The binder covers a patch of loops and neighbouring strands on a cupin 2 conserved barrel domain protein, where aromatic side chains lie among charged ones.

Target sequence: MPSLQNLFRPLPDASAGECFDDLLSLPGCRVERIVSQGQASPPGFWYDQDWDEWVLLLAGSALLRLESEPQPVALTVGDHLLIRAGERHRVEATDPGGPTVWLAVHVPGATAGG

Starting antibody Fv: VH: QVQLVQSGAEVKKPGSSVKVSCKASGGSIIDGTISWVRQAPGQGLEWMGWIFPILGSTNYAQKFQGRVIITADESSNTAYMELNSLKSEDTAVYYCAKSRGGGRGSYKKGLESGLQIWGQGTMVTVSS VL: DIVLTQTPLSLPVSLGDQASISCRSSQSDVDDFDLYLFHWYLQKPGQSPKLLIYKASRRASGVPDRFSGSGSGTDFTLKISRVEAEDLGVYFCSQVYGDIKVTFGAGTKLELK

The two are predicted to dock like this:
Amino acid sequence: MPSLQNLFRPLPDASAGECFDDLLSLPGCRVERIVSQGQASPPGFWYDQDWDEWVLLLAGSALLRLESEPQPVALTVGDHLLIRAGERHRVEATDPGGPTVWLAVHVPGATAGG
Amino acid sequence: QVQLVQSGAEVKKPGSSVKVSCKASGGSIIDGTISWVRQAPGQGLEWMGWIFPILGSTNYAQKFQGRVIITADESSNTAYMELNSLKSEDTAVYYCAKSRGGGRGSYKKGLESGLQIWGQGTMVTVSS
Amino acid sequence: DIVLTQTPLSLPVSLGDQASISCRSSQSDVDDFDLYLFHWYLQKPGQSPKLLIYKASRRASGVPDRFSGSGSGTDFTLKISRVEAEDLGVYFCSQVYGDIKVTFGAGTKLELK
């Protein structure tokens, strides 16, 4: 029997902090659902990972800051982007009126340089 | 660029304590781990432990468990290492070192990429 | 606990030589993508250590291409294709393991003949 799951049923309560759920873990690939409820990265906090991350917004809205970009990236439902290994980034805002649901696909970065 | 600047050299007597500071500039201490690593004269590197400031969690090497306290103060952007009950074999240069920030949901995993930024070191001499 | 065994402990060279340093771990550890949690540091005389290679083969920012890392399982090698004066110092291998603990090898001193 195939295991059928739904990303929106149930949604966890993220009021006390973002919720992270692994959806798929294979060699060379991890897929997770992230649920935010208005959270943003603390002042001065930057993610700085050594793997590539493809992120897709499934619900709500977000404002993502990439250190290499002069302007933050506003995300609405259906928007996606690739965050390269070593690209420092932070979440400046998530939807104030409801959950923000993200799908993140994590893969190893290129073996050359960081 | 994040830089780590440590407090100055100290001379201590056996049985006393020392507290070394590690102040970050050009970035924050909260987006990674701060490790403490020491090096006795003419010897190799010895990891003492780390703090993950955003969660306040610590991990100490078994050799130092019960004698070391690692803390962080976000408001001053400074980490501290306190080593108690000093012995002559604790004479060493003490380094702080910072990992990268990790990813969402995996803040500790920044350490899996090694210690990116090192302080200049603090000489602690323990002699009678 | 993990033991890292570096060989040689001292490596005399002439400038322009190739150099090769080995490190063997008592245990293999990997990240979520099966990349080895194994690193190399250089400590130049009078300086703090500096990260050279992380996850066995990835050069840290600003590290020249004459440095390369390789290995798998428990056996890892750092190579310098053409030694320069600025490369002299002590090389340490390092591993992250278990519930995120760190250990270091004893070091290899790269020095002029």
């Amino acid at each position: 029997m195939p295991s059928l799951q739904n990303l929106f049923r149930p949604l966890p309560d993220a009021s006390a902090g973002e919720c992270f759920d692994d959806l798929l873990s294979l060699p060379g690939c991890r897929v997770e659902r992230i649920v935010s409820q208005g959270q943003a990265s603390p002042p001065g906090f930057w993610y700085d990972q050594d793997w590539d991350e493809w992120v897709l917004l499934l619900a709500g809205s977000a404002l993502l800051r990439l250190e290499s970009e002069p302007q933050p990236v506003a995300l609405t439902v259906g928007d996606h982007l690739l965050i390269r290994a070593g690209e420092r980034h932070r979440v400046e805002a998530t939807d104030p009126g409801g959950p923000t649901v993200w799908l993140a696909v994590h893969v190893p970065g290129a073996t050359a340089g960081g | 660029q994040v830089q780590l600047v440590q407090s100055g050299a100290e001379v201590k007597k056996p049985g006393s304590s020392v507290k070394v500071s590690c102040k970050a500039s050009g970035g924050s201490i909260i987006d990674g781990t701060i490790s403490w690593v020491r090096q006795a004269p003419g010897q190799g590197l010895e990891w003492m432990g780390w703090i993950f400031p955003i969660l306040g969690s610590t991990n100490y090497a078994q050799k130092f468990q019960g004698r070391v306290i690692i803390t962080a103060d976000e408001s001053s952007n400074t980490a501290y290492m306190e080593l108690n009950s000093l012995k002559s074999e604790d004479t060493a240069v003490y380094y702080c070192a910072k990992s990268r920030g990790g990813g969402r949901g995996s803040y500790k995993k920044g350490l899996e990429s090694g210690l990116q930024i090192w302080g200049q070191g603090t000489m602690v001499t323990v002699s009678s | 606990d993990i033991v890292l065994t570096q060989t040689p402990l001292s490596l005399p060279v002439s400038l322009g030589d190739q150099a090769s340093i080995s490190c063997r771990s008592s245990q293999s550890d990997v990240d979520d993508f099966d990349l080895y949690l194994f690193h190399w540091y250089l400590q130049k005389p009078g300086q703090s250590p500096k990260l050279l290679i992380y996850k066995a083969s990835r050069r840290a920012s600003g590290v020249p291409d004459r440095f390369s890392g390789s290995g798998s399982g428990t056996d890892f090698t750092l190579k310098i294709s053409r030694v320069e004066a600025e490369d002299l110092g002590v090389y340490f291998c390092s591993q992250v393991y278990g519930d995120i603990k760190v250990t270091f090898g004893a070091g290899t001193k790269l020095e002029l003949k």

Every structure and outcome here comes from computational prediction, with no binding measured. Numbering runs sequentially along each chain rather than by an antibody scheme. Binder residues are marked heavy-chain or light-chain, and unmarked residues are the target's.

At the outset, all three heavy-chain CDRs meet the target loop running from P42 to W51, while the light chain lies over D50, W51, R30 and the stretch around P108. Each candidate is made from the working design, the best so far, and compared with it.

What happens with heavy-chain R100K and R104F, both in CDR-H3?

The candidate is predicted to bind far worse. Heavy-chain R100 ordinarily holds D48 through a salt bridge and a backbone hydrogen bond, while heavy-chain R104 pairs with E18 and rests against F20, I34, Y47, V91 and W102. Phenylalanine cannot supply that charge, but no reliable pose emerges, and neither edit can be blamed alone.

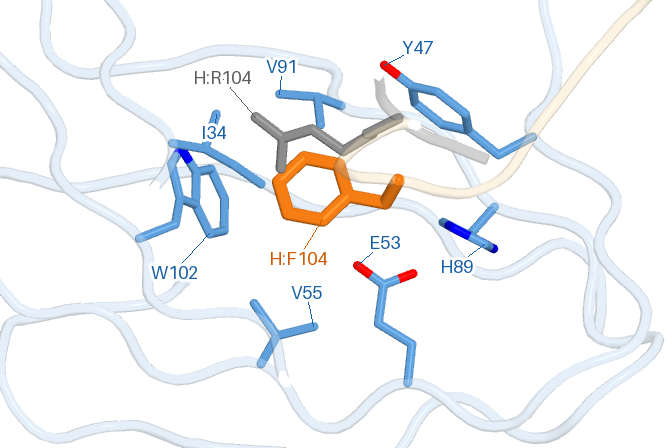
Heavy-chain R104F is shown near I34, Y47, V91 and W102, with the old side chain gray, the new one orange and target residues blue. Each close-up shows one of several predicted models, with close polar atoms joined by dashes; the discussion ignores those that don't recur across predictions.

How do heavy-chain G101D and R104P fare in the same loop?

They are expected to hurt greatly, and the binder cannot be placed with confidence. Proline removes the arginine's reach and charge, while aspartate replaces a glycine that grazes W46 and acidic D48. Either change could plausibly contribute.

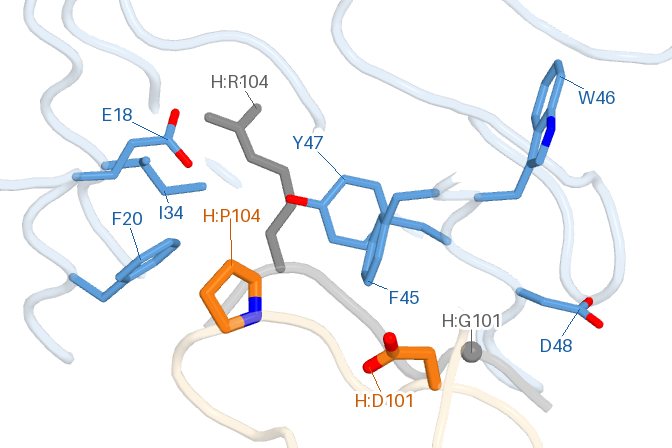
Heavy-chain R104P and G101D are overlaid on the earlier pose near E18, F20, W46 and D48.

What about heavy-chain I54L in CDR-H2 with light-chain D32Q in CDR-L1?

The pair is expected to help, and both edits enter the working design. Leucine stays against F45 but leaves P42, and glutamine turns a salt bridge with R30 into a hydrogen bond. Light-chain D31 also no longer sits close to D50, so reduced repulsion may be part of the gain.

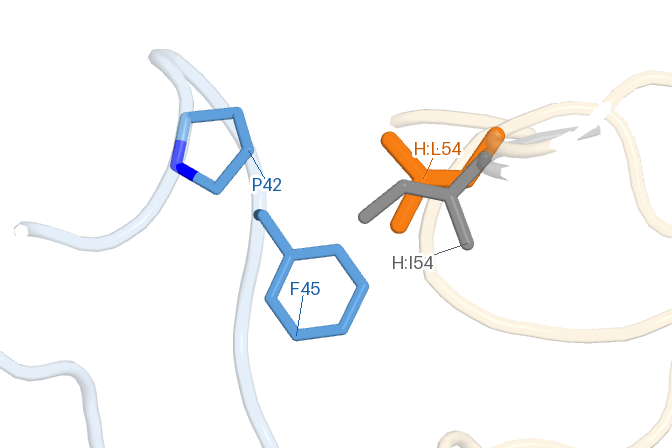
Heavy-chain I54L is shown with P42 and F45.

Do heavy-chain G103S in CDR-H3 and light-chain Y97F in CDR-L3 change anything?

They are predicted to be tolerated, with no clear gain, and are not kept. Serine rests on W51, which the glycine only skims, but heavy-chain K109 loses its own contact with that ring. Neither light-chain side chain steadily meets the target.

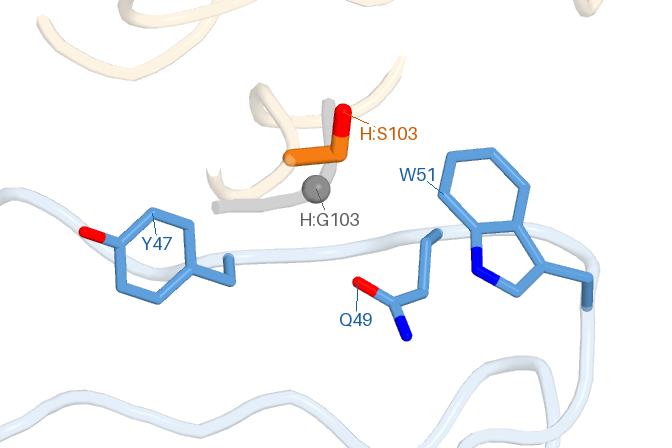
Heavy-chain G103S appears with Y47, Q49 and W51.

What follows from heavy-chain G101D and S106A?

This CDR-H3 pair is predicted to be very damaging. Aspartate lies against F45 and alanine brushes F20 and E32, while hydrogen bonds from heavy-chain D31 and G102 to the backbone of W46 and D48 disappear. A negative charge may sit poorly along this aromatic, acidic loop.

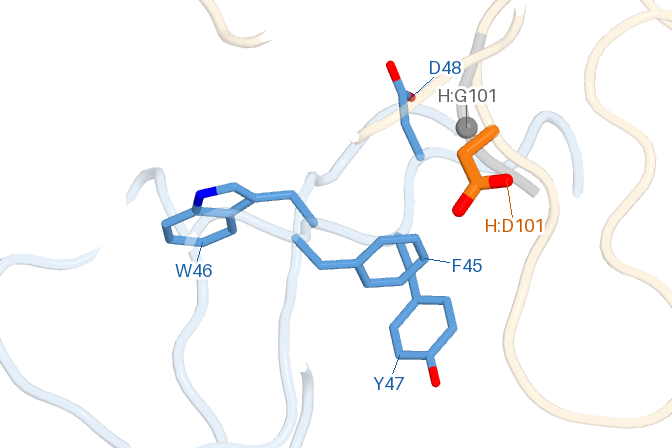
Heavy-chain G101D is drawn with F45, W46, Y47 and D48.

How does light-chain Q32D do alongside light-chain R58K in CDR-L2?

Predicted binding is far worse. The edits replace the glutamine that hydrogen-bonds to R30 and the arginine that hydrogen-bonds to the G109 backbone. Without a dependable pose, what the new side chains do is unknown.

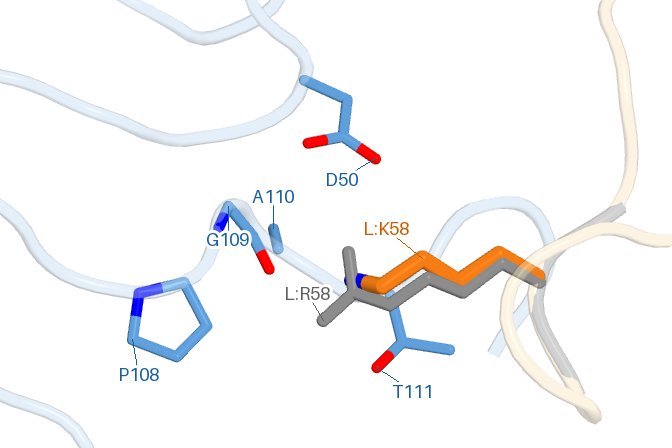
Light-chain R58K is overlaid on the earlier pose near D50, P108 and G109.

And if light-chain Q32D comes with heavy-chain G101N?

The combination is predicted to be about neutral, so the working design stands. Aspartate restores the R30 salt bridge, and asparagine meets F45 and hydrogen-bonds to the W46 backbone. These gains may be offset as heavy-chain D31, R100 and K109 lose their packing against F45, D50 and W51, respectively.

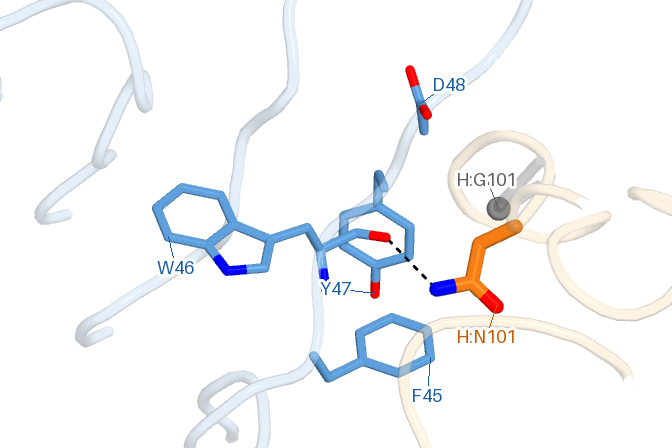
Heavy-chain G101N appears with F45, W46, Y47 and D48.

What is the effect of heavy-chain Q116R in CDR-H3 with light-chain Q32D?

The pair is expected to hurt. Heavy-chain position 116 has no lasting target contact before or after. The aspartate this time fails to hold R30, so the glutamine's hydrogen bond goes unreplaced: opposite charges do not guarantee a salt bridge.

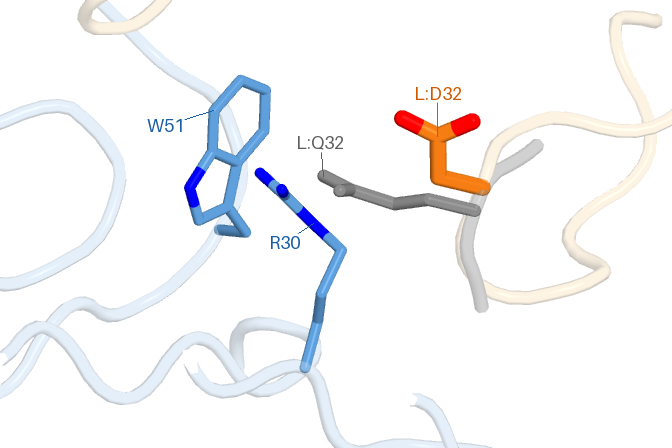
Light-chain Q32D is shown with R30 and W51.

Where do heavy-chain G101A and Y107F, both in CDR-H3, lead?

The candidate is predicted to bind worse. Alanine settles against F45 and Y47, and light-chain R58 gains a salt bridge with D50. However, phenylalanine loses the tyrosine's contact with F45, and heavy-chain D31 stops packing against W46, losses that may outweigh the additions.

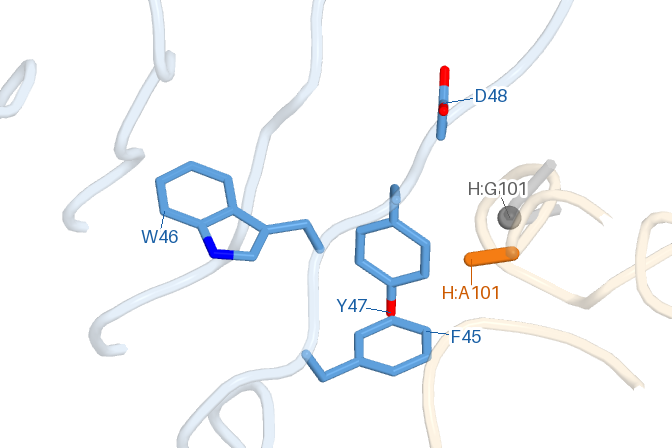
Heavy-chain G101A is drawn with F45, W46, Y47 and D48.

What if heavy-chain G102D and G105S replace two CDR-H3 glycines?

The edits are predicted to be damaging. The backbone hydrogen bond with D48 shifts from heavy-chain position 102 to 101, and the serine makes no steady contact. Heavy-chain R104 trades E18 for E32 and leaves I34, suggesting that the added side chains push the loop out of register.

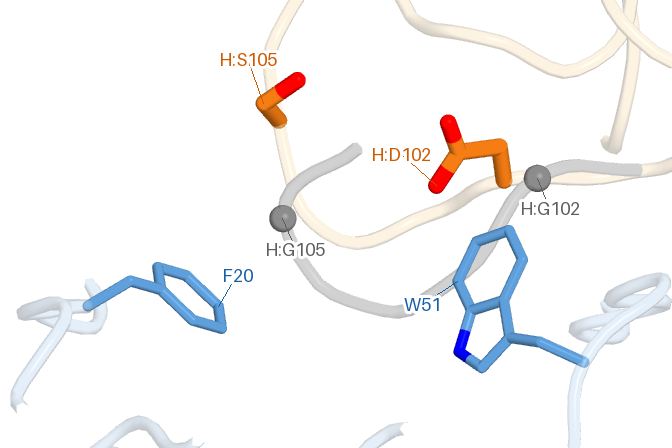
Heavy-chain G102D and G105S appear with F20 and W51.

How do heavy-chain S28T in CDR-H1 and heavy-chain Y107W perform?

They are expected to hurt. Both side chains grow yet touch less: threonine only grazes G44, where serine sits snugly, and tryptophan loses the tyrosine's hold on F45. Heavy-chain D31 also lets go of W46, and heavy-chain E112 approaches the like-charged D50.

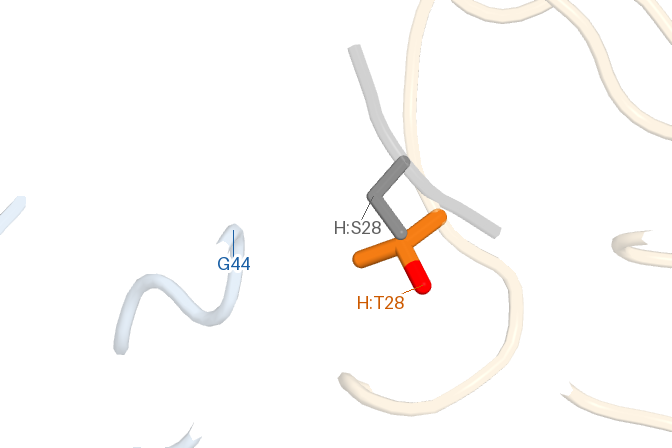
Heavy-chain S28T is shown with G44.

What comes of heavy-chain L54V and Y107P?

They are predicted to be advantageous, and both join the working design. Valine contacts P42 as well as F45, whereas proline only brushes F45 and Y47, giving up the tyrosine's firmer contact. Valine's fit or proline's restraint of the loop could explain the gain, but this candidate cannot separate them.

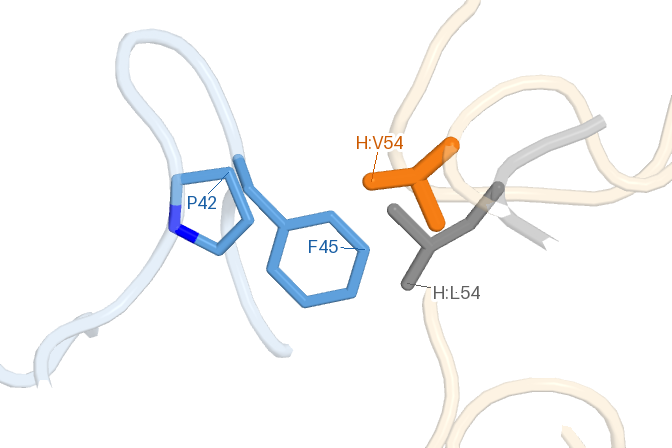
Heavy-chain L54V is drawn with P42 and F45.

How does heavy-chain G103S behave with heavy-chain S106G?

The candidate is predicted to bind far worse. The new serine merely skims Y47 and W51, the glycine has no steady contact, and heavy-chain I30, D31 and F52 all come away from F45. Since heavy-chain G103S is tolerated in an earlier setting, the flexible glycine or the changed loop context may be responsible.

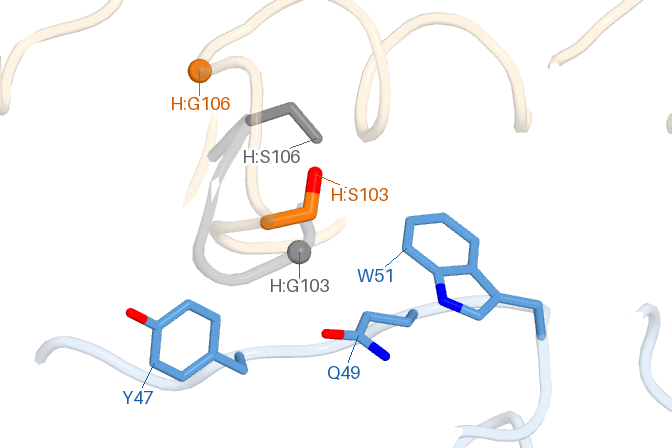
Heavy-chain G103S and S106G appear with Y47, Q49 and W51.

What do heavy-chain V54L and P107G bring?

This pair is expected to hurt. Leucine keeps both P42 and F45, but glycine loses proline's light touch, and heavy-chain I30, F52 and R104 leave G44, F45 and V91, respectively. A looser CDR-H3 is one possible cause.

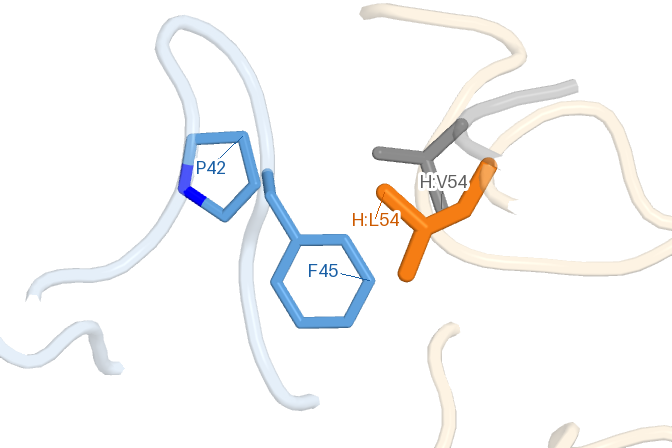
Heavy-chain V54L is shown with P42 and F45.

How do light-chain Q32D and R58K fare in the current working design?

They are predicted to be damaging. Lysine forms a salt bridge with D50 and meets A112, but loses the arginine's bond to the G109 backbone. Aspartate scarcely reaches R30, and heavy-chain R104 loses a hydrogen bond to S36, so the new charge pair appears insufficient compensation.

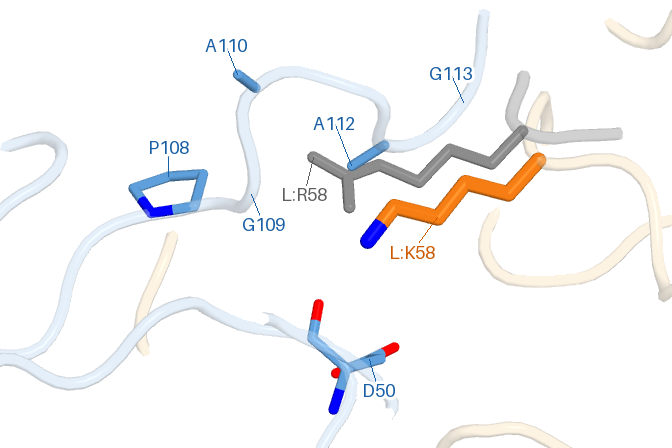
Light-chain R58K is drawn with D50, G109 and A112.

What happens when heavy-chain V54L accompanies light-chain F33R in CDR-L1?

Much worse binding is predicted, with no trustworthy pose. Light-chain F33 ordinarily nestles among G28, W51, H106, V107 and P108, a largely nonpolar site that probably suits a ring better than a charge. The leucine is the milder chemical change, though its share is not isolated.

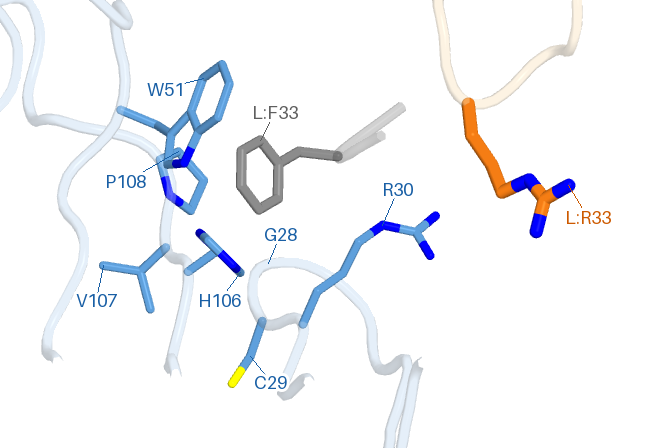
Light-chain F33R is overlaid on the earlier pose near G28, W51, H106, V107 and P108.

The best design overall carries heavy-chain I54V and Y107P with light-chain D32Q. It is predicted to bind far better than the start, with moderate confidence in the modelled interface.

Final sequence: VH: QVQLVQSGAEVKKPGSSVKVSCKASGGSIIDGTISWVRQAPGQGLEWMGWIFPVLGSTNYAQKFQGRVIITADESSNTAYMELNSLKSEDTAVYYCAKSRGGGRGSPKKGLESGLQIWGQGTMVTVSS VL: DIVLTQTPLSLPVSLGDQASISCRSSQSDVDQFDLYLFHWYLQKPGQSPKLLIYKASRRASGVPDRFSGSGSGTDFTLKISRVEAEDLGVYFCSQVYGDIKVTFGAGTKLELK

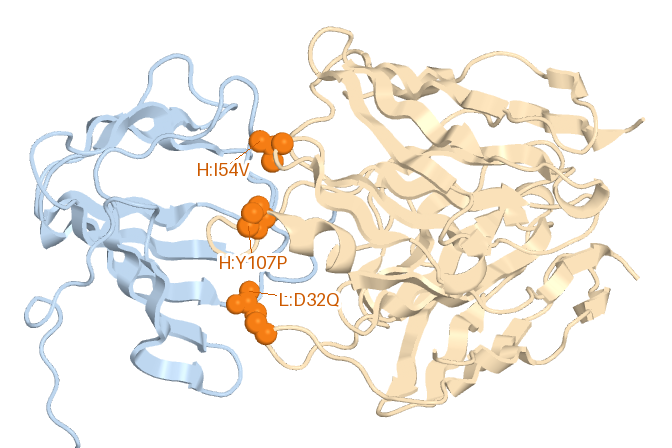
The final complex shows the target in pale blue, the binder in pale orange and the side chains that differ from the start as orange spheres.

The predictions favor a binder that surrounds F45 with heavy-chain I30, D31, F52 and a compact hydrophobic residue such as heavy-chain V54, while hydrogen-bonding to the W46 and D48 backbone. In CDR-H3, they favor heavy-chain R100 for D48, heavy-chain G102 for close backbone pairing, heavy-chain R104 for E18 and the adjoining hydrophobic surface, and heavy-chain P107, perhaps for loop shape. They also favor aromatic light-chain F33 beside W51, neutral, polar light-chain Q32 at R30, positive light-chain K55 at D50, and light-chain R58 reaching the G109 backbone.

Because the edits come in pairs, these individual preferences remain inferences. The changes to avoid appear to be replacing those arginines or light-chain F33, putting aspartate at heavy-chain position 101 or 102, and adding glycine at heavy-chain position 106 or 107.